# Nanobody interface changes against a BrnT family toxin

The target was a BrnT family toxin from the Telluria group.

Target sequence: MTIYTWDEAKRKTNLRKHGLDFADAPEVLEDSRSYSTEDTRYHYSERRFLTVGFSQGKEVAVIYAEQQNGIRIISFRKASRIERRVLLGA

Starting nanobody, numbered sequentially along the chain: EVQLVESGGGLVQPGGSLRLSCAASGFTFSNYFMSWVRQAPGKGLEWIGRIFLAGYTNYNPSLKSLVTISRDNSKNTLYLQMNSLRAEDTATYYCARHKVASDEPDYWGQGTTVTVSS

Modelled complex:
Amino acid sequence: MTIYTWDEAKRKTNLRKHGLDFADAPEVLEDSRSYSTEDTRYHYSERRFLTVGFSQGKEVAVIYAEQQNGIRIISFRKASRIERRVLLGA
Amino acid sequence: EVQLVESGGGLVQPGGSLRLSCAASGFTFSNYFMSWVRQAPGKGLEWIGRIFLAGYTNYNPSLKSLVTISRDNSKNTLYLQMNSLRAEDTATYYCARHKVASDEPDYWGQGTTVTVSS
């Protein structure tokens, strides 16, 4: 139903840097405990979104862009302190 | 309170068009995926399509040519445009809220009934 894509080179870099594999990001995006918002920190050439949730018991954040029928995963990292507060305090 | 209220249903002739609305309140509308689902009398639920946060869509392939889903985040409103309506489109139409890519809605509206008949 939802098609997930990513740049394979970025997947490898993200795994090395953050210890998180893009292949695990869809579970965060599909978890009912997650929350989502637009990422307005920069003037991106395309709109980007942030979903904060859980992966393997850890609070994480997925950065993505939307496309027809799907989601392109851009970054997958540990959640920030503020992001965790919103996630856990909800 | 989270509320989803569908409107715009009614009687329409075959070949006609209809636009349904779903007014959302009690949550940050722009942070949720939204969907339309319908249920014909005596039938199961049929997914129509989903709209993403930026307005990209994902449609049931069998309905893709007949429907258009849109959203107006400034009005907290979801829309379903239906064209070339047929008797088999007679159903109760529901809007639903989803966390991101979740397949299961966490809130449903009460539905609005569309009857396609001569």
């Amino acid at each position: 139903m939802t098609i997930y894509t990513w740049d394979e080179a970025k997947r490898k870099t993200n795994l090395r840097k953050h210890g998180l594999d893009f292949a695990d990001a869809p579970e965060v995006l599909e978890d009912s405990r997650s929350y989502s918002t637009e990422d307005t920190r920069y003037h991106y050439s395309e709109r980007r979104f942030l979903t904060v949730g859980f992966s393997q018991g850890k609070e994480v954040a997925v950065i993505y862009a939307e496309q027809q029928n799907g989601i392109r995963i851009i970054s997958f990292r540990k959640a920030s302190r503020i992001e965790r507060r919103v996630l856990l305090g909800a | 309170e989270v509320q989803l209220v569908e409107s715009g249903g009614g009687l329409v002739q075959p070949g006609g068009s209809l636009r349904l609305s779903c007014a959302a309140s009690g949550f940050t509308f722009s942070n949720y995926f939204m969907s339309w689902v319908r249920q014909a009398p005596g039938k199961g639920l049929e997914w129509i399509g989903r709209i993403f946060l930026a307005g990209y869509t994902n449609y049931n392939p069998s309905l893709k040519s007949l429907v258009t889903i849109s959203r107006d985040n400034s009005k907290n409103t979801l829309y379903l445009q239906m064209n070339s309506l047929r008797a088999e489109d007679t159903a109760t139409y529901y809007c639903a809220r989803h966390k991101v890519a979740s397949d299961e809605p966490d809130y449903w509206g009460q539905g609005t009934t569309v009857t396609v008949s001569s």

All structures and effects on binding described here came from computation, and none was measured.

## CDR2 and CDR3 contacts

The first trial combined F52M and S102N in the binder and was predicted to be beneficial. F52 had lain against target E66, N69 and G70, whereas methionine kept only E66, and binder T57 and N58 also lost contacts with target N69. N102 stayed against target E30 and added a hydrogen bond to its backbone. That bond may have outweighed the losses, although neither change was tested alone. Both were carried forward in the current lead.

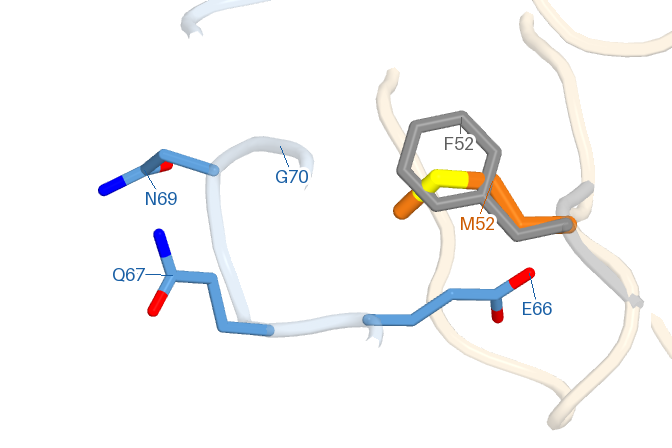
Binder F52M near target E66, N69 and G70, with the old side chain in gray, the new one in orange and target residues in blue. These views use one predicted model apiece and draw its polar contacts as dashes; the text follows the consensus of the predictions, so the two can differ.

For L53H with A54D, the predicted effect was strongly negative. Both original residues had touched target F49 and hydrogen-bonded to target E66 through their backbones. The variant could not be placed reliably, so its contacts were unknown. Polar groups beside the F49 ring, or a negative charge near E66, were plausible causes.

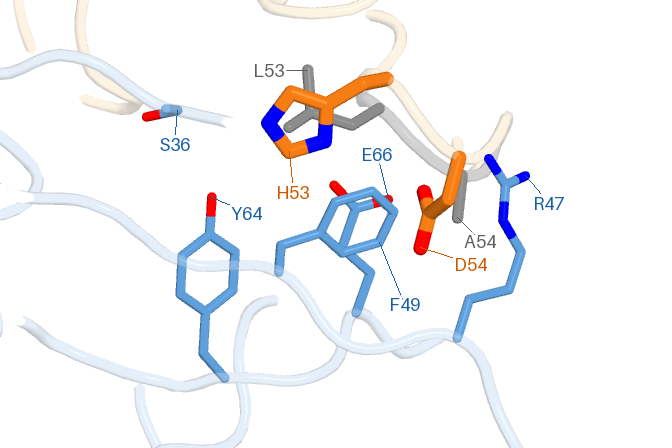
L53H and A54D, superimposed on the earlier design's pose, with target R47, F49, Y64 and E66.

L53F with N102P was also predicted to be strongly deleterious. Phenylalanine reached beyond target F49 to S36, Y64 and E66, but binder N31 lost its packing against target S36 and T37, as did binder A54 against E66. Proline gave up the contacts with target E30. The larger ring may have displaced its neighbours, or proline may have distorted CDR3.

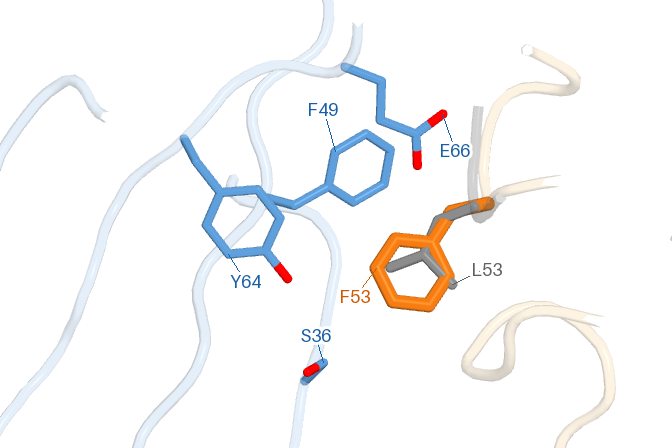
L53F beside target S36, F49, Y64 and E66.

Pairing M52Y with N102F had a large negative predicted effect. Tyrosine recovered the contacts with target N69 and G70 that the starting phenylalanine had made. F102 remained against target E30 but lacked the asparagine's hydrogen bond. Broader aromatic coverage was not enough in this pair, perhaps because a polar side chain better suited the surface around E30.

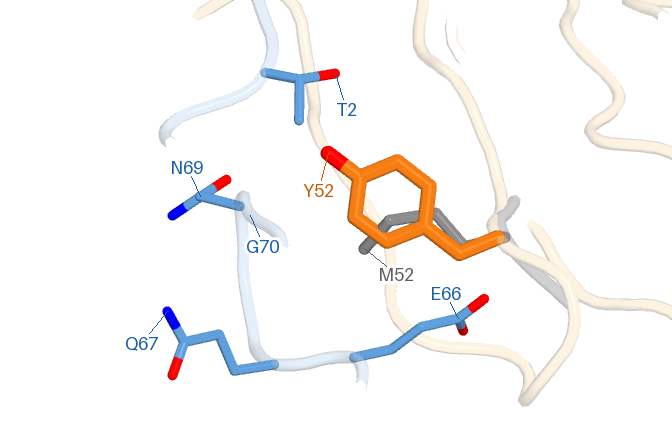
M52Y with target E66, Q67, N69 and G70.

## CDR1 and the neighbouring loops

N31Q with G55N was predicted to be deleterious. Binder residue 31 still lay against target S36 and T37, but its hydrogen bond moved from the S36 backbone to T37. Binder residue 55 only grazed target E66 in either form. The longer amide may have fitted less well, or CDR2 may have needed the backbone freedom of glycine.

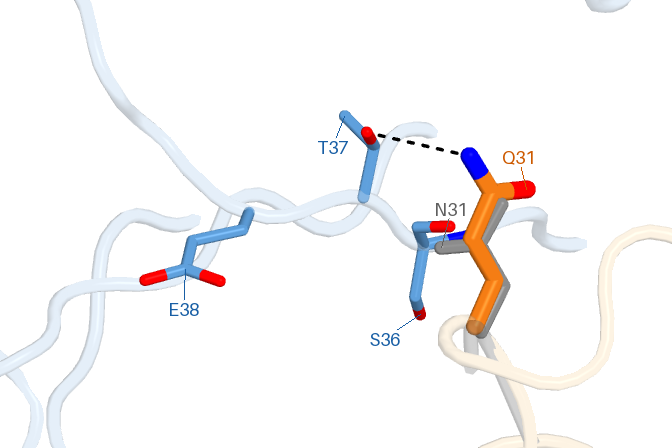
N31Q next to target S36, T37 and E38.

The predicted effect of M52K with N102A was strongly negative. Lysine stayed against target E66 and added hydrogen bonds to the backbone of target Q67 and Q68. Alanine, however, kept no stable contact, and hydrogen bonds from binder R50 to target T2 and from binder A101 to target L29 disappeared. Every replacement of N102 lost its bond to target E30 and fared poorly, but each came with a second change.

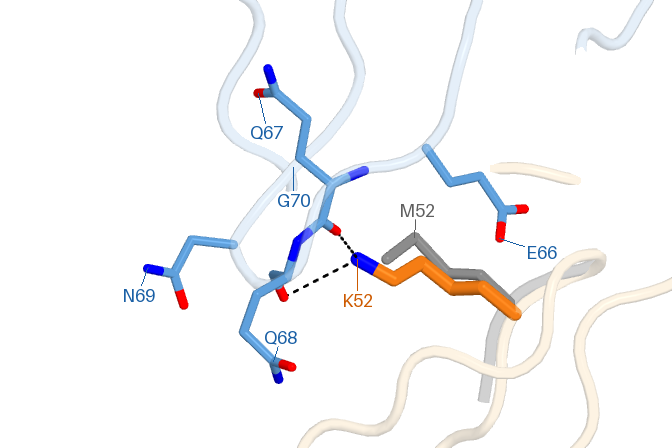
M52K alongside target E66, Q67 and Q68.

F33W, made alone, was predicted to be strongly beneficial. Phenylalanine had scarcely reached target E66 and I71, whereas tryptophan hydrogen-bonded to E66 and rested against I71. The indole probably suited this spot because it offered an NH donor to the acid and a broad nonpolar face to the isoleucine. Binder L53 also gained packing against target E66, and binder V100 against target S36 and Y64. The predicted gain came despite lost hydrogen bonds to target T2 and L29 and lost packing against target R47. W33 joined M52 and N102 in the current lead.

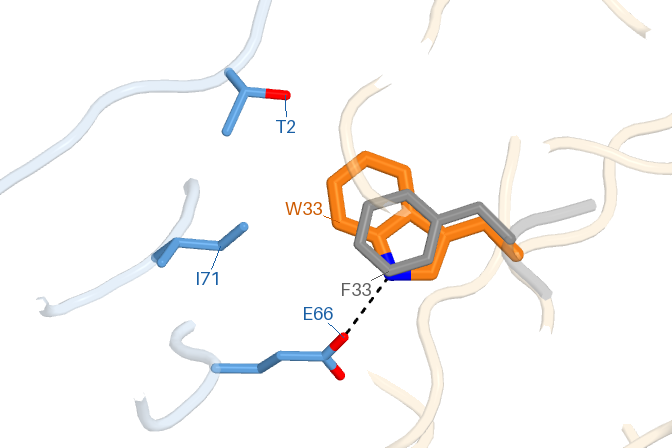
F33W with target T2, E66 and I71.

The single change K99D had a large negative predicted effect. Lysine had lain along target S32 and hydrogen-bonded to the backbone of S32 and S34, while aspartate made only marginal contact with S32. A short acid has neither the reach nor the donor group to engage backbone carbonyls, which probably accounted for the result.

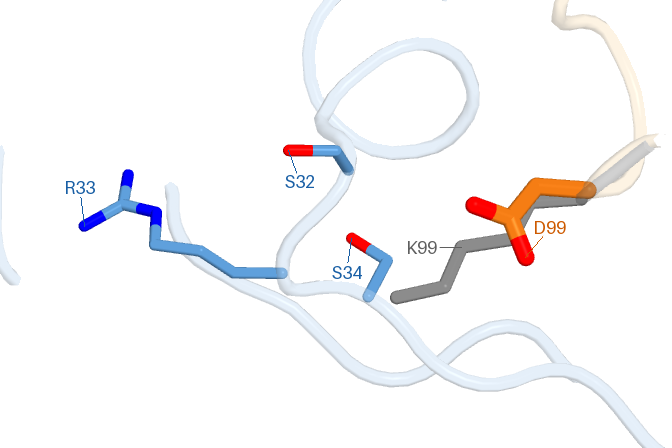
K99D near target S32, R33 and S34.

## Binder position 56 and target E66 to Q68

Y56V was predicted to be deleterious. The tyrosine had spanned target E66, Q67 and Q68, but valine covered only E66. Binder A54 regained contact with target R47, which apparently did not compensate. A small branched side chain seemed a poor substitute for a flat ring lying across this stretch.

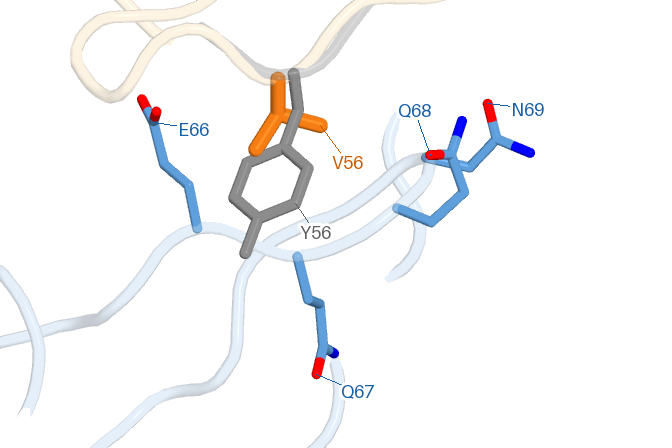
Y56V beside target E66, Q67, Q68 and N69.

Y56Q combined with A101H gave a strongly negative prediction. Glutamine kept target Q67 and Q68 but lost E66. Where A101 had touched only target L29, histidine also reached Y64 and I71, and the residue formed hydrogen bonds with target T2, L29 and Y64. Meanwhile binder N31 lost its packing against target S36 and T37, and binder A54 against E66. The bulkier residue may have gained its contacts by shifting the rest of the interface, though its effect could not be separated from that of Y56Q.

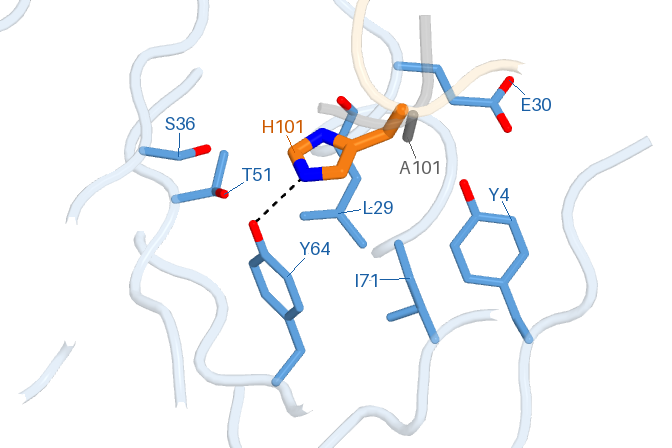
A101H among target L29, E30, Y64 and I71.

Together, Y56N and N58T were predicted to be strongly deleterious. N56 only brushed the target segment that tyrosine had covered, and binder residue 58 exchanged a hydrogen bond to the target Q68 backbone for one to N69. Packing of binder A54 against target E66 and of binder V100 against target Y64 was also lost. As with Y56V, removal of the ring probably contributed.

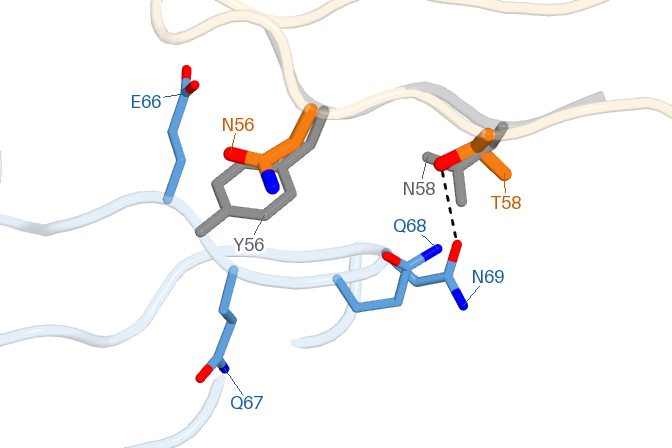
Y56N and N58T with target E66, Q67, Q68 and N69.

## Around target F49 and E66

The predicted effect of L53I with Y56F was negative. Isoleucine retained contact with target F49 and the backbone hydrogen bond to target E66, but no longer packed against E66. Phenylalanine touched the same target residues as tyrosine. The contacts pointed toward the altered branching at binder position 53, although a role for the tyrosine hydroxyl could not be excluded.

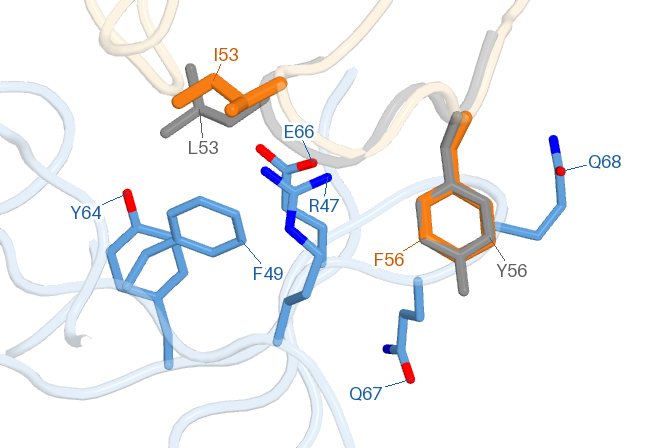
L53I and Y56F near target F49, E66, Q67 and Q68.

L53V with N58L was likewise predicted to be deleterious. Valine, like isoleucine, kept target F49 and the backbone bond but lost the packing against target E66. L58 gave up the hydrogen bond to target Q68 and only skimmed N69, while binder A54 lost touch with F49. Both trials suggested that leucine filled this space better than a β-branched residue.

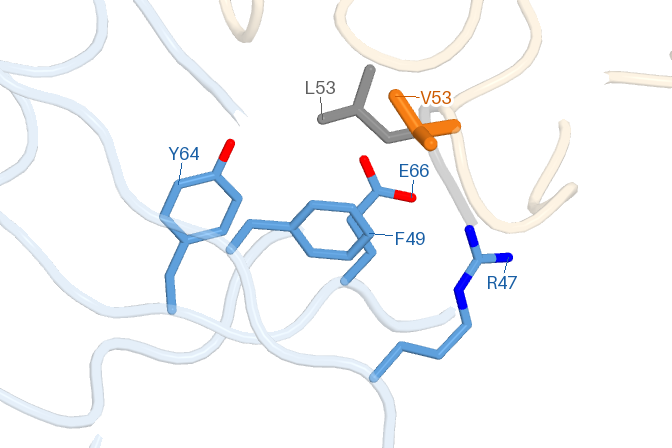
L53V with target R47, F49, Y64 and E66.

A large negative effect was predicted for A54K with K99I. No dependable binding arrangement emerged, so only the old contacts offered clues. Lysine may have been too large for the space that alanine occupied against target F49 and E66, and an isoleucine side chain could not supply the hydrogen bonds that K99 had made to target S32 and S34.

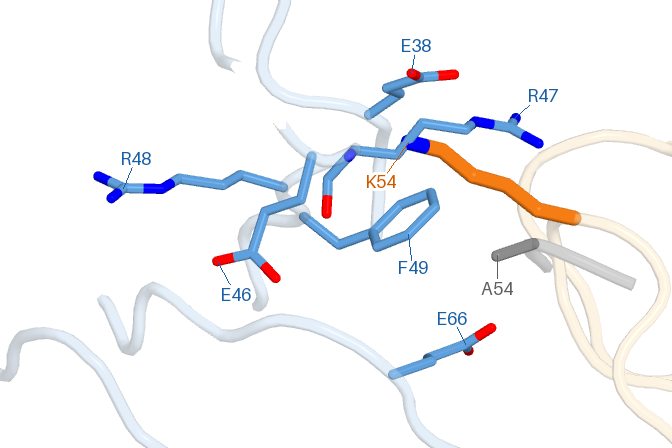
A54K, superimposed on the earlier design's pose, with target E38, R47, F49 and E66.

M52K, this time paired with K99N, was predicted to be deleterious. K52 again kept contact with target E66 and added hydrogen bonds to the Q67 and Q68 backbone. N99 retained a bond to the target S32 backbone but lost the packing there and the bond to S34. A shorter donor thus appeared to replace K99 only in part, and the new bonds from K52 brought no net gain in this pair.

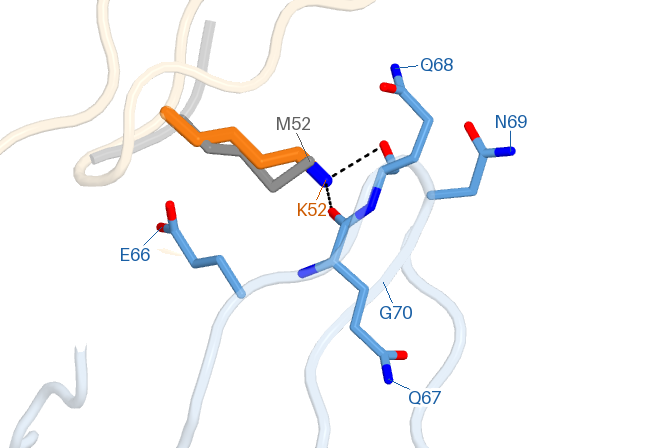
M52K next to target E66, Q67, Q68 and N69.

For A54G with Y56D, the prediction was strongly negative. Glycine made backbone hydrogen bonds to target R47 and E66 but lost the alanine's packing against F49 and E66. Aspartate rested only against target Q67 and placed its negative charge close to E66. Charge repulsion and reduced packing probably both contributed.

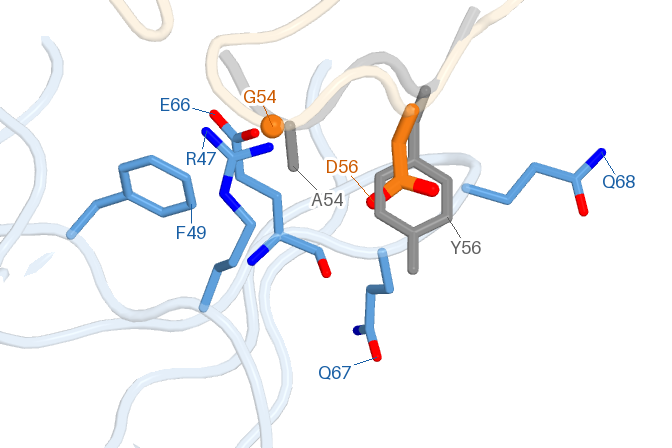
Y56D and A54G with target R47, F49, E66 and Q67.

W33Y with R50N had a negative predicted effect. Tyrosine preserved the hydrogen bond to target E66 but leaned against that residue instead of target I71. Binder R50 had been only in glancing contact with target T2, and asparagine made no lasting contact. The result suggested that tryptophan's reach to I71 mattered alongside its hydrogen bond, although R50N may have shared responsibility.

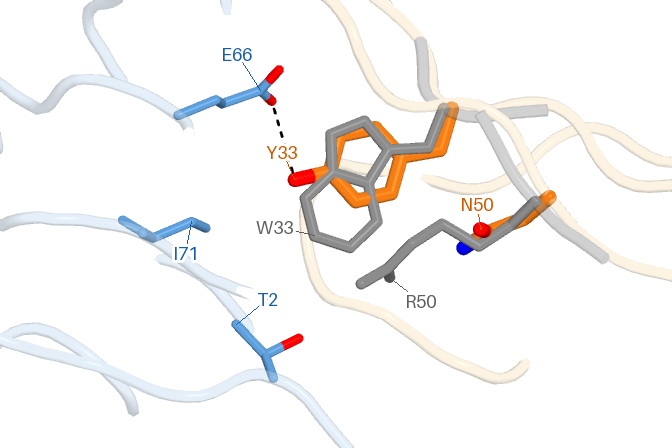
W33Y and R50N beside target T2, E66 and I71.

On its own, L53H was predicted to be strongly deleterious. Histidine kept leucine's contacts with target F49 and E66 and added a hydrogen bond to E66, so the contacts did not explain the result. One possibility was that burying a polar ring beside F49 cost more than the bond returned.

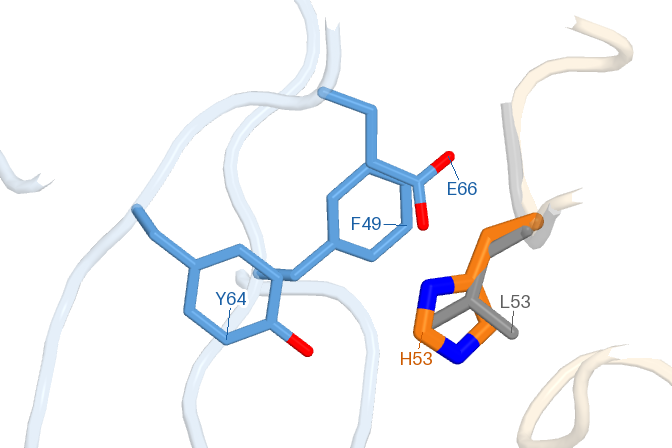
L53H with target F49, Y64 and E66.

## The interface as a whole

The best design carried F33W, F52M and S102N. Together these changes were predicted to be strongly beneficial relative to the starting nanobody, and the interface was modelled with confidence.

Final sequence: EVQLVESGGGLVQPGGSLRLSCAASGFTFSNYWMSWVRQAPGKGLEWIGRIMLAGYTNYNPSLKSLVTISRDNSKNTLYLQMNSLRAEDTATYYCARHKVANDEPDYWGQGTTVTVSS

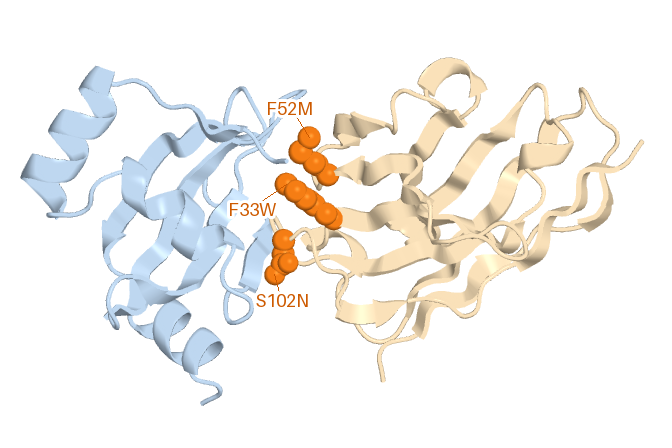
The final complex, with the target in pale blue, the binder in pale orange and side chains that differ from the start as orange spheres.

The predictions favored a binder that surrounded target E66 while covering the nonpolar residues nearby. Single changes gave the clearest support for four binder positions. At 33, tryptophan both donated a hydrogen bond to target E66 and reached I71. At 53, nonpolar leucine fitted against target F49 and E66. At 56, a tyrosine ring spanned target E66 to Q68. At 99, the long donor side chain of lysine reached the target backbone at S32 and S34.

Paired changes gave weaker support for a small alanine at binder position 54 and for hydrogen-bonding asparagines at 31 and 58. M52 and N102 were favored as a pair, although N102 was not among the final design's contacts.

The predictions disfavored acids at binder position 99 or close to target E66, polar, aromatic or β-branched replacements for binder L53, and smaller side chains in place of binder Y56. Additional contacts were no guarantee of improvement, particularly when they came with the loss of established packing elsewhere.